User: The target is a DinB family protein from Chloroflexota.

Target sequence: MQAIEMLFQIRSLIARAVDGLSEDAFFTIPSGFDNNIAWNLGHIIVTQQALLYRLSGLPLYVSKEQVAMFRTGTSPADWSEKPDIAGLLVQLADHPQKLVEDYHVGKFQTYQPYTTSTGVTLNSFEDAVAFNCFHEGLHSGAILSLKNFLTP

Starting binder: MTLKEIISKLIKVIEKFGNDPELDEIKEKLEKLLKDPNADIMEVFRLMSKAYDLLEKNAKDEKERKKIFKERAKQFKEAYLYYADMLESGQQQ

Modelled complex:
Amino acid sequence: MQAIEMLFQIRSLIARAVDGLSEDAFFTIPSGFDNNIAWNLGHIIVTQQALLYRLSGLPLYVSKEQVAMFRTGTSPADWSEKPDIAGLLVQLADHPQKLVEDYHVGKFQTYQPYTTSTGVTLNSFEDAVAFNCFHEGLHSGAILSLKNFLTP
Amino acid sequence: MTLKEIISKLIKVIEKFGNDPELDEIKEKLEKLLKDPNADIMEVFRLMSKAYDLLEKNAKDEKERKKIFKERAKQFKEAYLYYADMLESGQQQ
């Protein structure tokens, strides 16, 4: 499926964007922003798991703690502890390949219909992969905006 | 870093930490890719993911698991940076 290949491309752009950043750069919430780079990385990770795995009735590759930390409606301003950046980067890199393998062995059999906040209804795994590409692109743009503000 | 260097480093990690017939099979596939001038980065991602899952599962203790995890993070970063470079070159066709 070409949409799954696009996820690899998006993850490579994210890898380029955050390469060489200091730990402080990941966790700073700049003036005028509601979150930071670390939150956007975690949000990309947990949202893919929700859209593709939870709504397919499958176990996630992320913990309940990670979902609670990064799901829609959360903020890094409320974190009691900072997430492990190295761990997030491993997940970011690994999960597209796990998705390809799970797809090829036929794990995605059913899908719970879901209507996004934008009013788009996802009726299938394929719809969800396409929407996931859009969502990761949106948050990749957020990461680039944060980076540009932090590292002129 | 070149794709051949990425593949070679993964083979060395498997040789250092691996003791599993599935890892031997992955190593053989990587050795074929190393000789292939048209090696597919997507196949390298697939084999890398499978190899590191097995290496972490089979680690003899937590100290070894942490060493493998550090190497996983490093090698995946190198592979995605290579892929990003490849995409930029392809966009100008």
């Amino acid at each position: 499926m070409q949409a799954i290949e696009m996820l690899f491309q998006i993850r490579s752009l994210i890898a380029r964007a955050v390469d060489g950043l200091s730990e402080d750069a990941f966790f700073t919430i700049p003036s005028g922003f509601d979150n930071n780079i670390a939150w956007n990385l975690g949000h990309i990770i947990v949202t893919q798991q929700a859209l593709l795995y939870r709504l397919s009735g499958l176990p996630l590759y992320v913990s309940k703690e990670q979902v609670a930390m990064f799901r829609t409606g959360t903020s890094p301003a409320d974190w009691s502890e900072k997430p492990d950046i190295a761990g997030l980067l491993v997940q970011l890199a690994d999960h597209p390949q796990k998705l390809v393998e799970d797809y090829h062995v036929g794990k995605f059999q059913t899908y719970q219909p879901y209507t996004t906040s934008t009013g788009v209804t996802l009726n299938s795994f394929e719809d969800a992969v396409a929407f996931n590409c859009f969502h990761e692109g949106l948050h990749s743009g957020a990461i680039l905006s944060l980076k540009n503000f932090l590292t002129p | 870093m070149t794709l051949k260097e990425i593949i070679s480093k993964l083979i060395k990690v498997i040789e250092k930490f691996g003791n599993d017939p599935e890892l031997d099979e992955i190593k053989e596939k990587l050795e074929k890719l190393l000789k292939d001038p048209n090696a597919d980065i997507m196949e390298v991602f697939r084999l890398m993911s499978k190899a590191y899952d097995l290496l972490e599962k089979n680690a003899k203790d937590e100290k070894e698991r942490k060493k493998i995890f550090k190497e996983r993070a490093k090698q995946f970063k190198e592979a995605y940076l290579y892929y990003a470079d490849m995409l930029e070159s392809g966009q100008q066709q």

Reply: Every structure and binding outcome here is computed, not measured.

User: Evaluate F45M/R72E. Binder Phe45 touches target Phe8, while binder Arg72 touches target Val90, pairs with Asp94 and lies near Lys98.

Reply: Predicted affinity drops sharply, with no reliable binding arrangement. Glu72 would put negative charge beside target Asp94, probably replacing attraction with repulsion. The starting binder remains the parent.

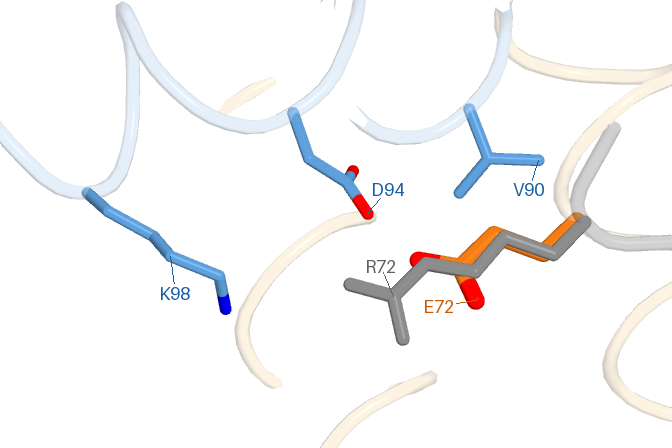
R72E overlaid on the parent's pose near target Val90, Asp94 and Lys98, with old side chains gray, new orange and target residues blue. Each close-up shows one of several predicted models, with close polar atoms joined by dashes; the description keeps to bonds found in a majority of the models.

User: Is F45M/R72K, at the same positions, predicted to strengthen or weaken binding?

Reply: It is predicted to strengthen it greatly, and becomes the parent. Met45 grazes target Phe8 and Gln97. Lys72 keeps the Val90 and Asp94 contacts without crowding positive Lys98, and binder Ser49 gains a hydrogen bond to Asp94. Both mutants carry Met45, so Lys evidently suits position 72 better than Glu, though either substitution could explain the gain over the start.

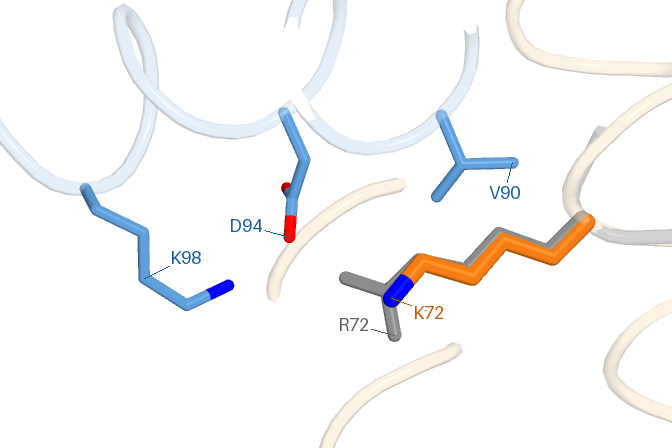
R72K near target Val90, Asp94 and Lys98.

User: What does S49N/K50E/Y83M do to the complex? Ser49 contacts target Asp94 and Gln97, Lys50 pairs with Glu101, and Tyr83 rests against Phe8, Gln9 and Ser12.

Reply: It weakens the modelled complex severely, leaving the binder's placement uncertain, so the parent stays. Glu50 may repel target Glu101, and Met83 lacks a ring to cover Phe8.

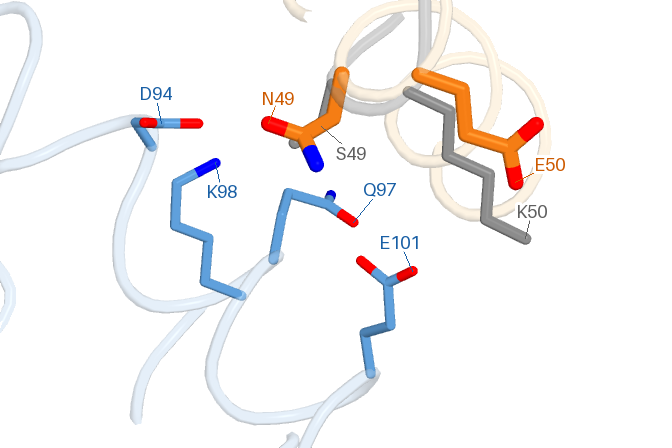
S49N/K50E near target Asp94, Gln97, Lys98 and Glu101.

User: Is Y83K/A84G a stronger binder? Besides Tyr83, it replaces Ala84, which sits against target Ser12 and Arg16.

Reply: No, it is predicted to be much weaker. Lys83 reaches target Phe8 and Ser12 but loses Gln9, and Gly84 only brushes its neighbors. Glycine probably leaves a gap and loosens the helix.

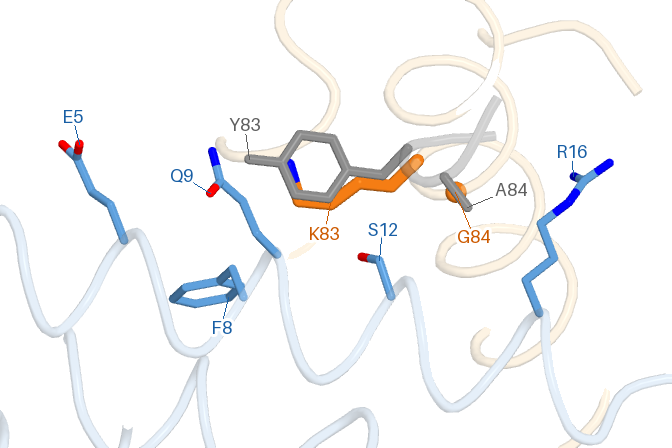
Y83K/A84G near target Phe8, Gln9, Ser12 and Arg16.

User: If we make M42L/M45H/S49N, do we lose affinity? Both methionines meet target Phe8, and Ser49 hydrogen-bonds to Asp94.

Reply: Yes, predicted affinity falls steeply, and no dependable complex emerges. Polar histidine may suit Phe8 poorly. Asn49 recurs from an earlier weakened mutant, making it suspect, but neither isolates it.

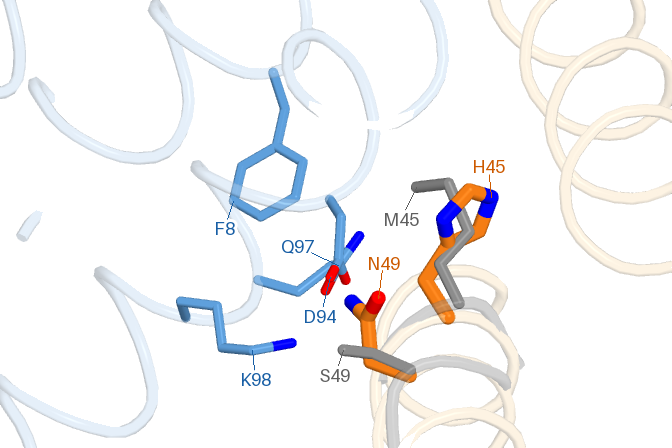
S49N/M45H overlaid on the parent's pose near target Phe8, Asp94 and Gln97.

User: Evaluate S49T/A84E/D85K. Ser49 meets target Asp94, Ala84 meets Ser12 and Arg16, and Asp85 forms a salt bridge with Arg16.

Reply: Computed affinity decreases greatly, with no trustworthy docking. Lys85 would face a like charge in target Arg16, and glutamate may overfill alanine's space.

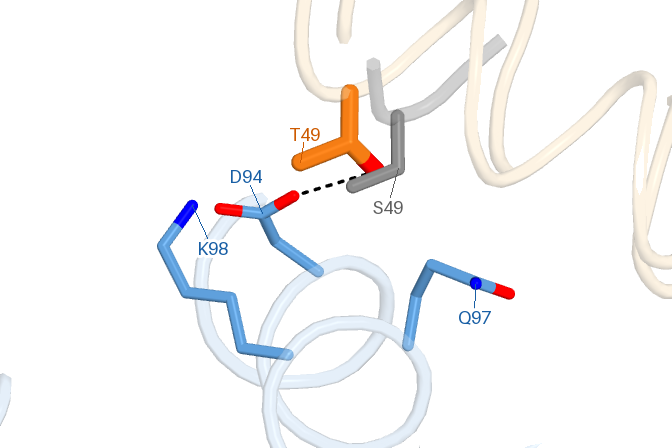
S49T near target Asp94, Gln97 and Lys98.

User: Should M42L/F69V/L81I strengthen or weaken binding? Met42 touches target Phe8, Phe69 touches Val90, and Leu81 lies against Arg16 and Asp19, with a backbone hydrogen bond to Arg16.

Reply: It is predicted to weaken it markedly. Leu42 retains target Phe8, but Val69 loses contact and Ile81 keeps only Asp19. Valine is probably too short, and isoleucine may branch too near the backbone.

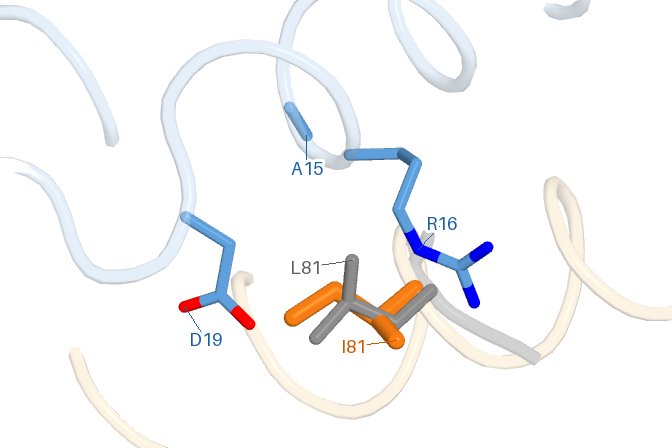
L81I near target Ala15, Arg16 and Asp19.

User: What does F69K/F76I do to the complex? Phe69 covers target Val90, and Phe76 covers Ala93 and Asp94.

Reply: It substantially weakens the predicted complex. Ile76 keeps both neighbors, but Lys69 makes no lasting contact. Like valine, lysine lacks the broad nonpolar face that seems to suit target Val90.

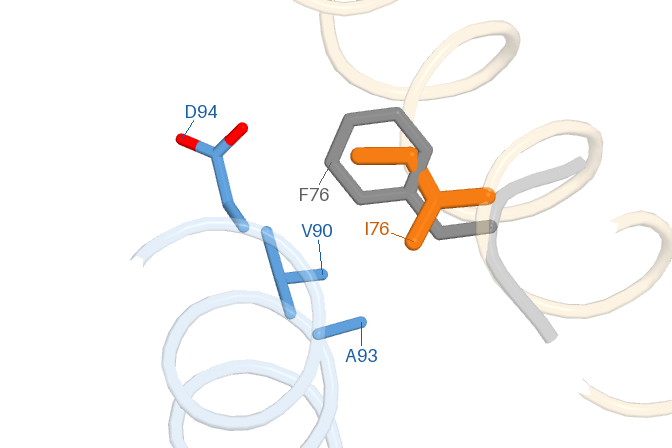
F76I near target Val90, Ala93 and Asp94.

User: Is D53F/Y80L a stronger binder? Asp53 pairs with target Lys98, close to Asp94. Tyr80 touches Arg11, Ser12 and Ala93, hydrogen-bonding to Ala93's backbone.

Reply: No, it is expected to be far weaker. Phe53 has no stable partner. Leu80 touches target Ser12, Ala15 and Ala93 but loses Arg11 and the hydrogen bond. The missing polar links probably outweigh the added hydrophobicity.

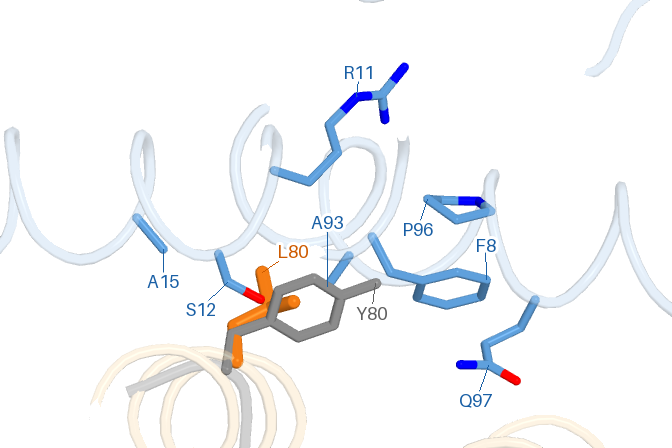
Y80L near target Arg11, Ser12, Ala15 and Ala93.

User: Do we lose affinity with K77R/L81Y/E88R? Lys77 pairs with target Asp19, Leu81 touches Arg16 and Asp19, and Glu88 pairs with Arg16.

Reply: Yes, predicted affinity plunges, and the binder finds no convincing position. Arg88 likely repels target Arg16, and Tyr81 may be too bulky.

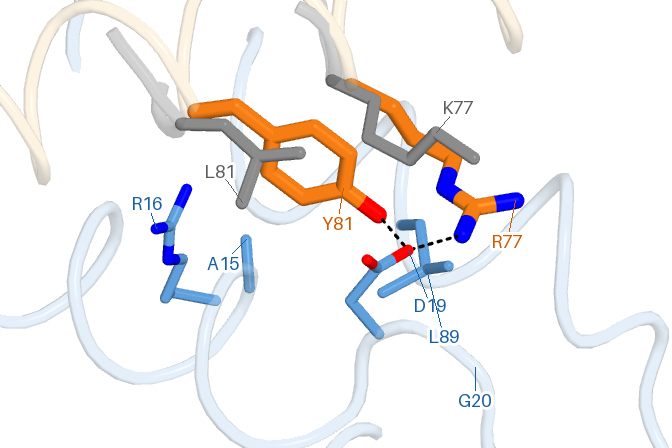
L81Y/K77R near target Ala15, Arg16 and Asp19.

User: Evaluate F76Q/E88D. Phe76 lies on target Ala93 and Asp94, and Glu88 pairs with Arg16.

Reply: Modelled affinity decreases sharply. Gln76 keeps its neighbors and adds a hydrogen bond to target Asp94. Asp88 still pairs with Arg16, but binder Asp85 no longer does. Losing that bridge or the aromatic ring could be responsible.

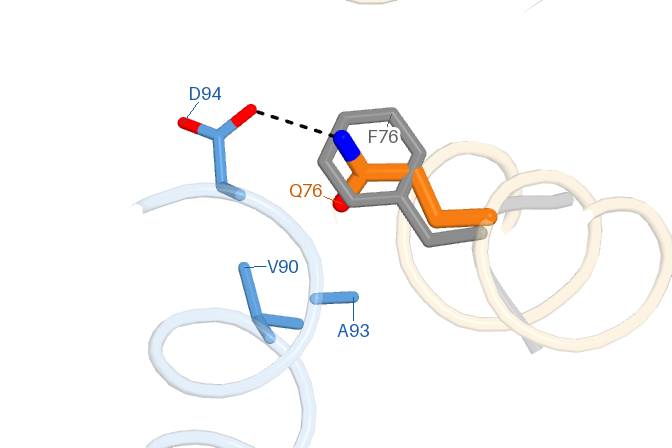
F76Q near target Val90, Ala93 and Asp94.

User: Is K4Q/M48L/F76Y predicted to strengthen or weaken binding? Lys4 and Met48 make no persistent target contact, while Phe76 meets Ala93 and Asp94.

Reply: It is predicted to strengthen it, and becomes the parent. Gln4 and Leu48 stay off the target. Tyr76 keeps phenylalanine's contacts and hydrogen-bonds to Asp94. Offering both ring and hydrogen bond may help where isoleucine offers neither and glutamine only the bond, though the other substitutions could contribute.

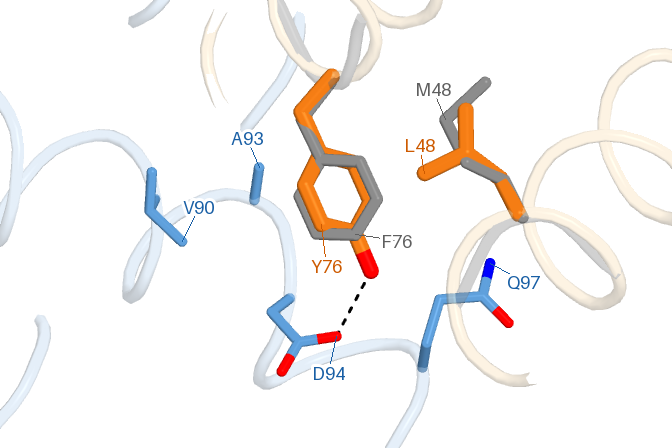
F76Y/M48L with target Val90, Ala93, Asp94 and Gln97.

User: What does M42F/S49R/K77M do to the complex? Met42 touches target Phe8, Ser49 contacts Asp94 and Gln97, and Lys77 pairs with Asp19.

Reply: It weakens the computed complex considerably. Phe42 keeps target Phe8, and Met77 trades the salt bridge for contacts with Ala15 and Leu89. Arg49 pairs with Asp94 and Glu101, but binder Asp53 loses its bridge to Lys98 and Tyr76 its hydrogen bond. The long arginine may disrupt more than it adds.

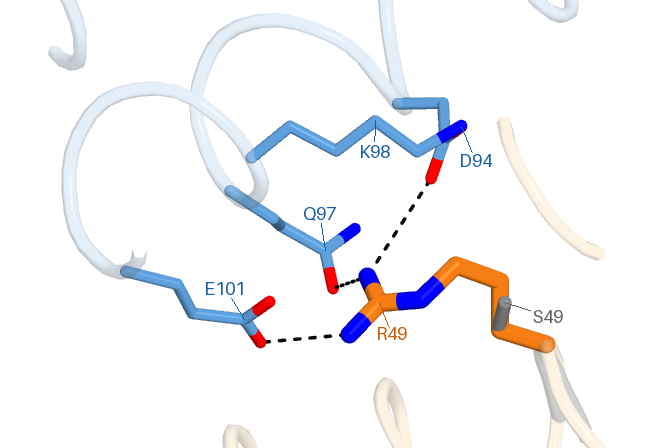
S49R near target Asp94, Gln97, Lys98 and Glu101, with the parent overlaid on the mutant's pose.

User: Is K9E/K32E a stronger binder? Neither lysine, in the binder's first and second helices, regularly touches the target.

Reply: No, it is predicted to bind about as well, and the parent stays. Neither glutamate engages the target, which probably explains why the charge reversals are tolerated.

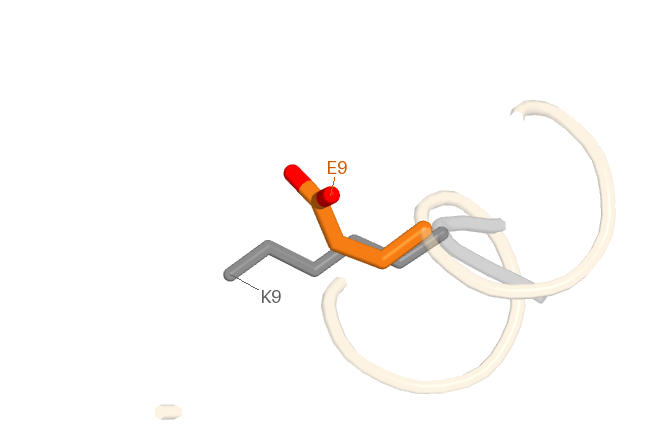
K9E, with no target residue close enough to draw.

User: Do we lose affinity with K77Y/Y83F/A84D? Lys77 pairs with target Asp19, Tyr83 touches Phe8, Gln9 and Ser12, and Ala84 touches Ser12 and Arg16.

Reply: Yes, predicted affinity falls greatly, with no credible bound arrangement. Tyr77 cannot form the salt bridge, and Asp84 may fit alanine's small space poorly.

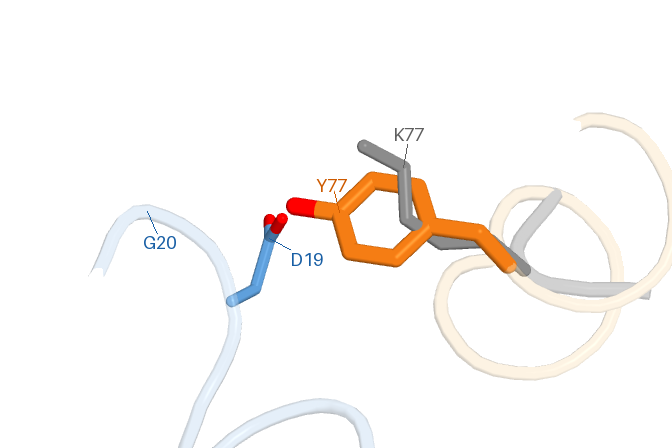
K77Y overlaid on the parent's pose near target Asp19 and Gly20.

User: Which design is best, and what does this target want?

Reply: The best carries K4Q/F45M/M48L/R72K/F76Y. It has a confidently modelled interface and is predicted to bind far better than the start.

Final binder: MTLQEIISKLIKVIEKFGNDPELDEIKEKLEKLLKDPNADIMEVMRLLSKAYDLLEKNAKDEKERKKIFKEKAKQYKEAYLYYADMLESGQQQ

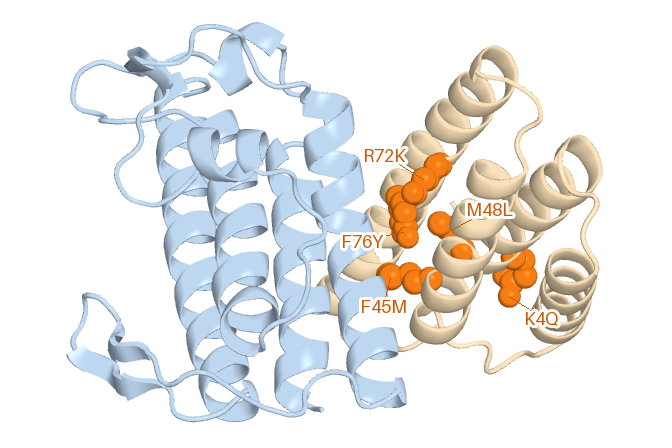
The final complex, with the target pale blue, the binder pale orange and substituted side chains as orange spheres.

The binder's third and fourth helices carry the interface. The predictions favor nonpolar Met42 and Met45 against target Phe8, and aromatic side chains at binder positions 69, 76, 80 and 83, covering Val90, Ala93 and the Phe8 to Ser12 stretch. Hydroxyls on Ser49 and Tyr76 suit target Asp94, and Tyr80 bonds to Ala93's backbone. Small Ala84 and nonpolar Leu81 fit against Arg16.

They also favor complementary charges: binder Lys77 for target Asp19, Asp53 for Lys98, and Asp85 and Glu88 for Arg16. Lys72 is favored over glutamate, although the final model shows it touching only Val90.

The predictions argue against reversing interface charges, removing those rings, enlarging Ser49 or replacing Ala84. Because the substitutions come in groups, these position-by-position preferences remain inferences.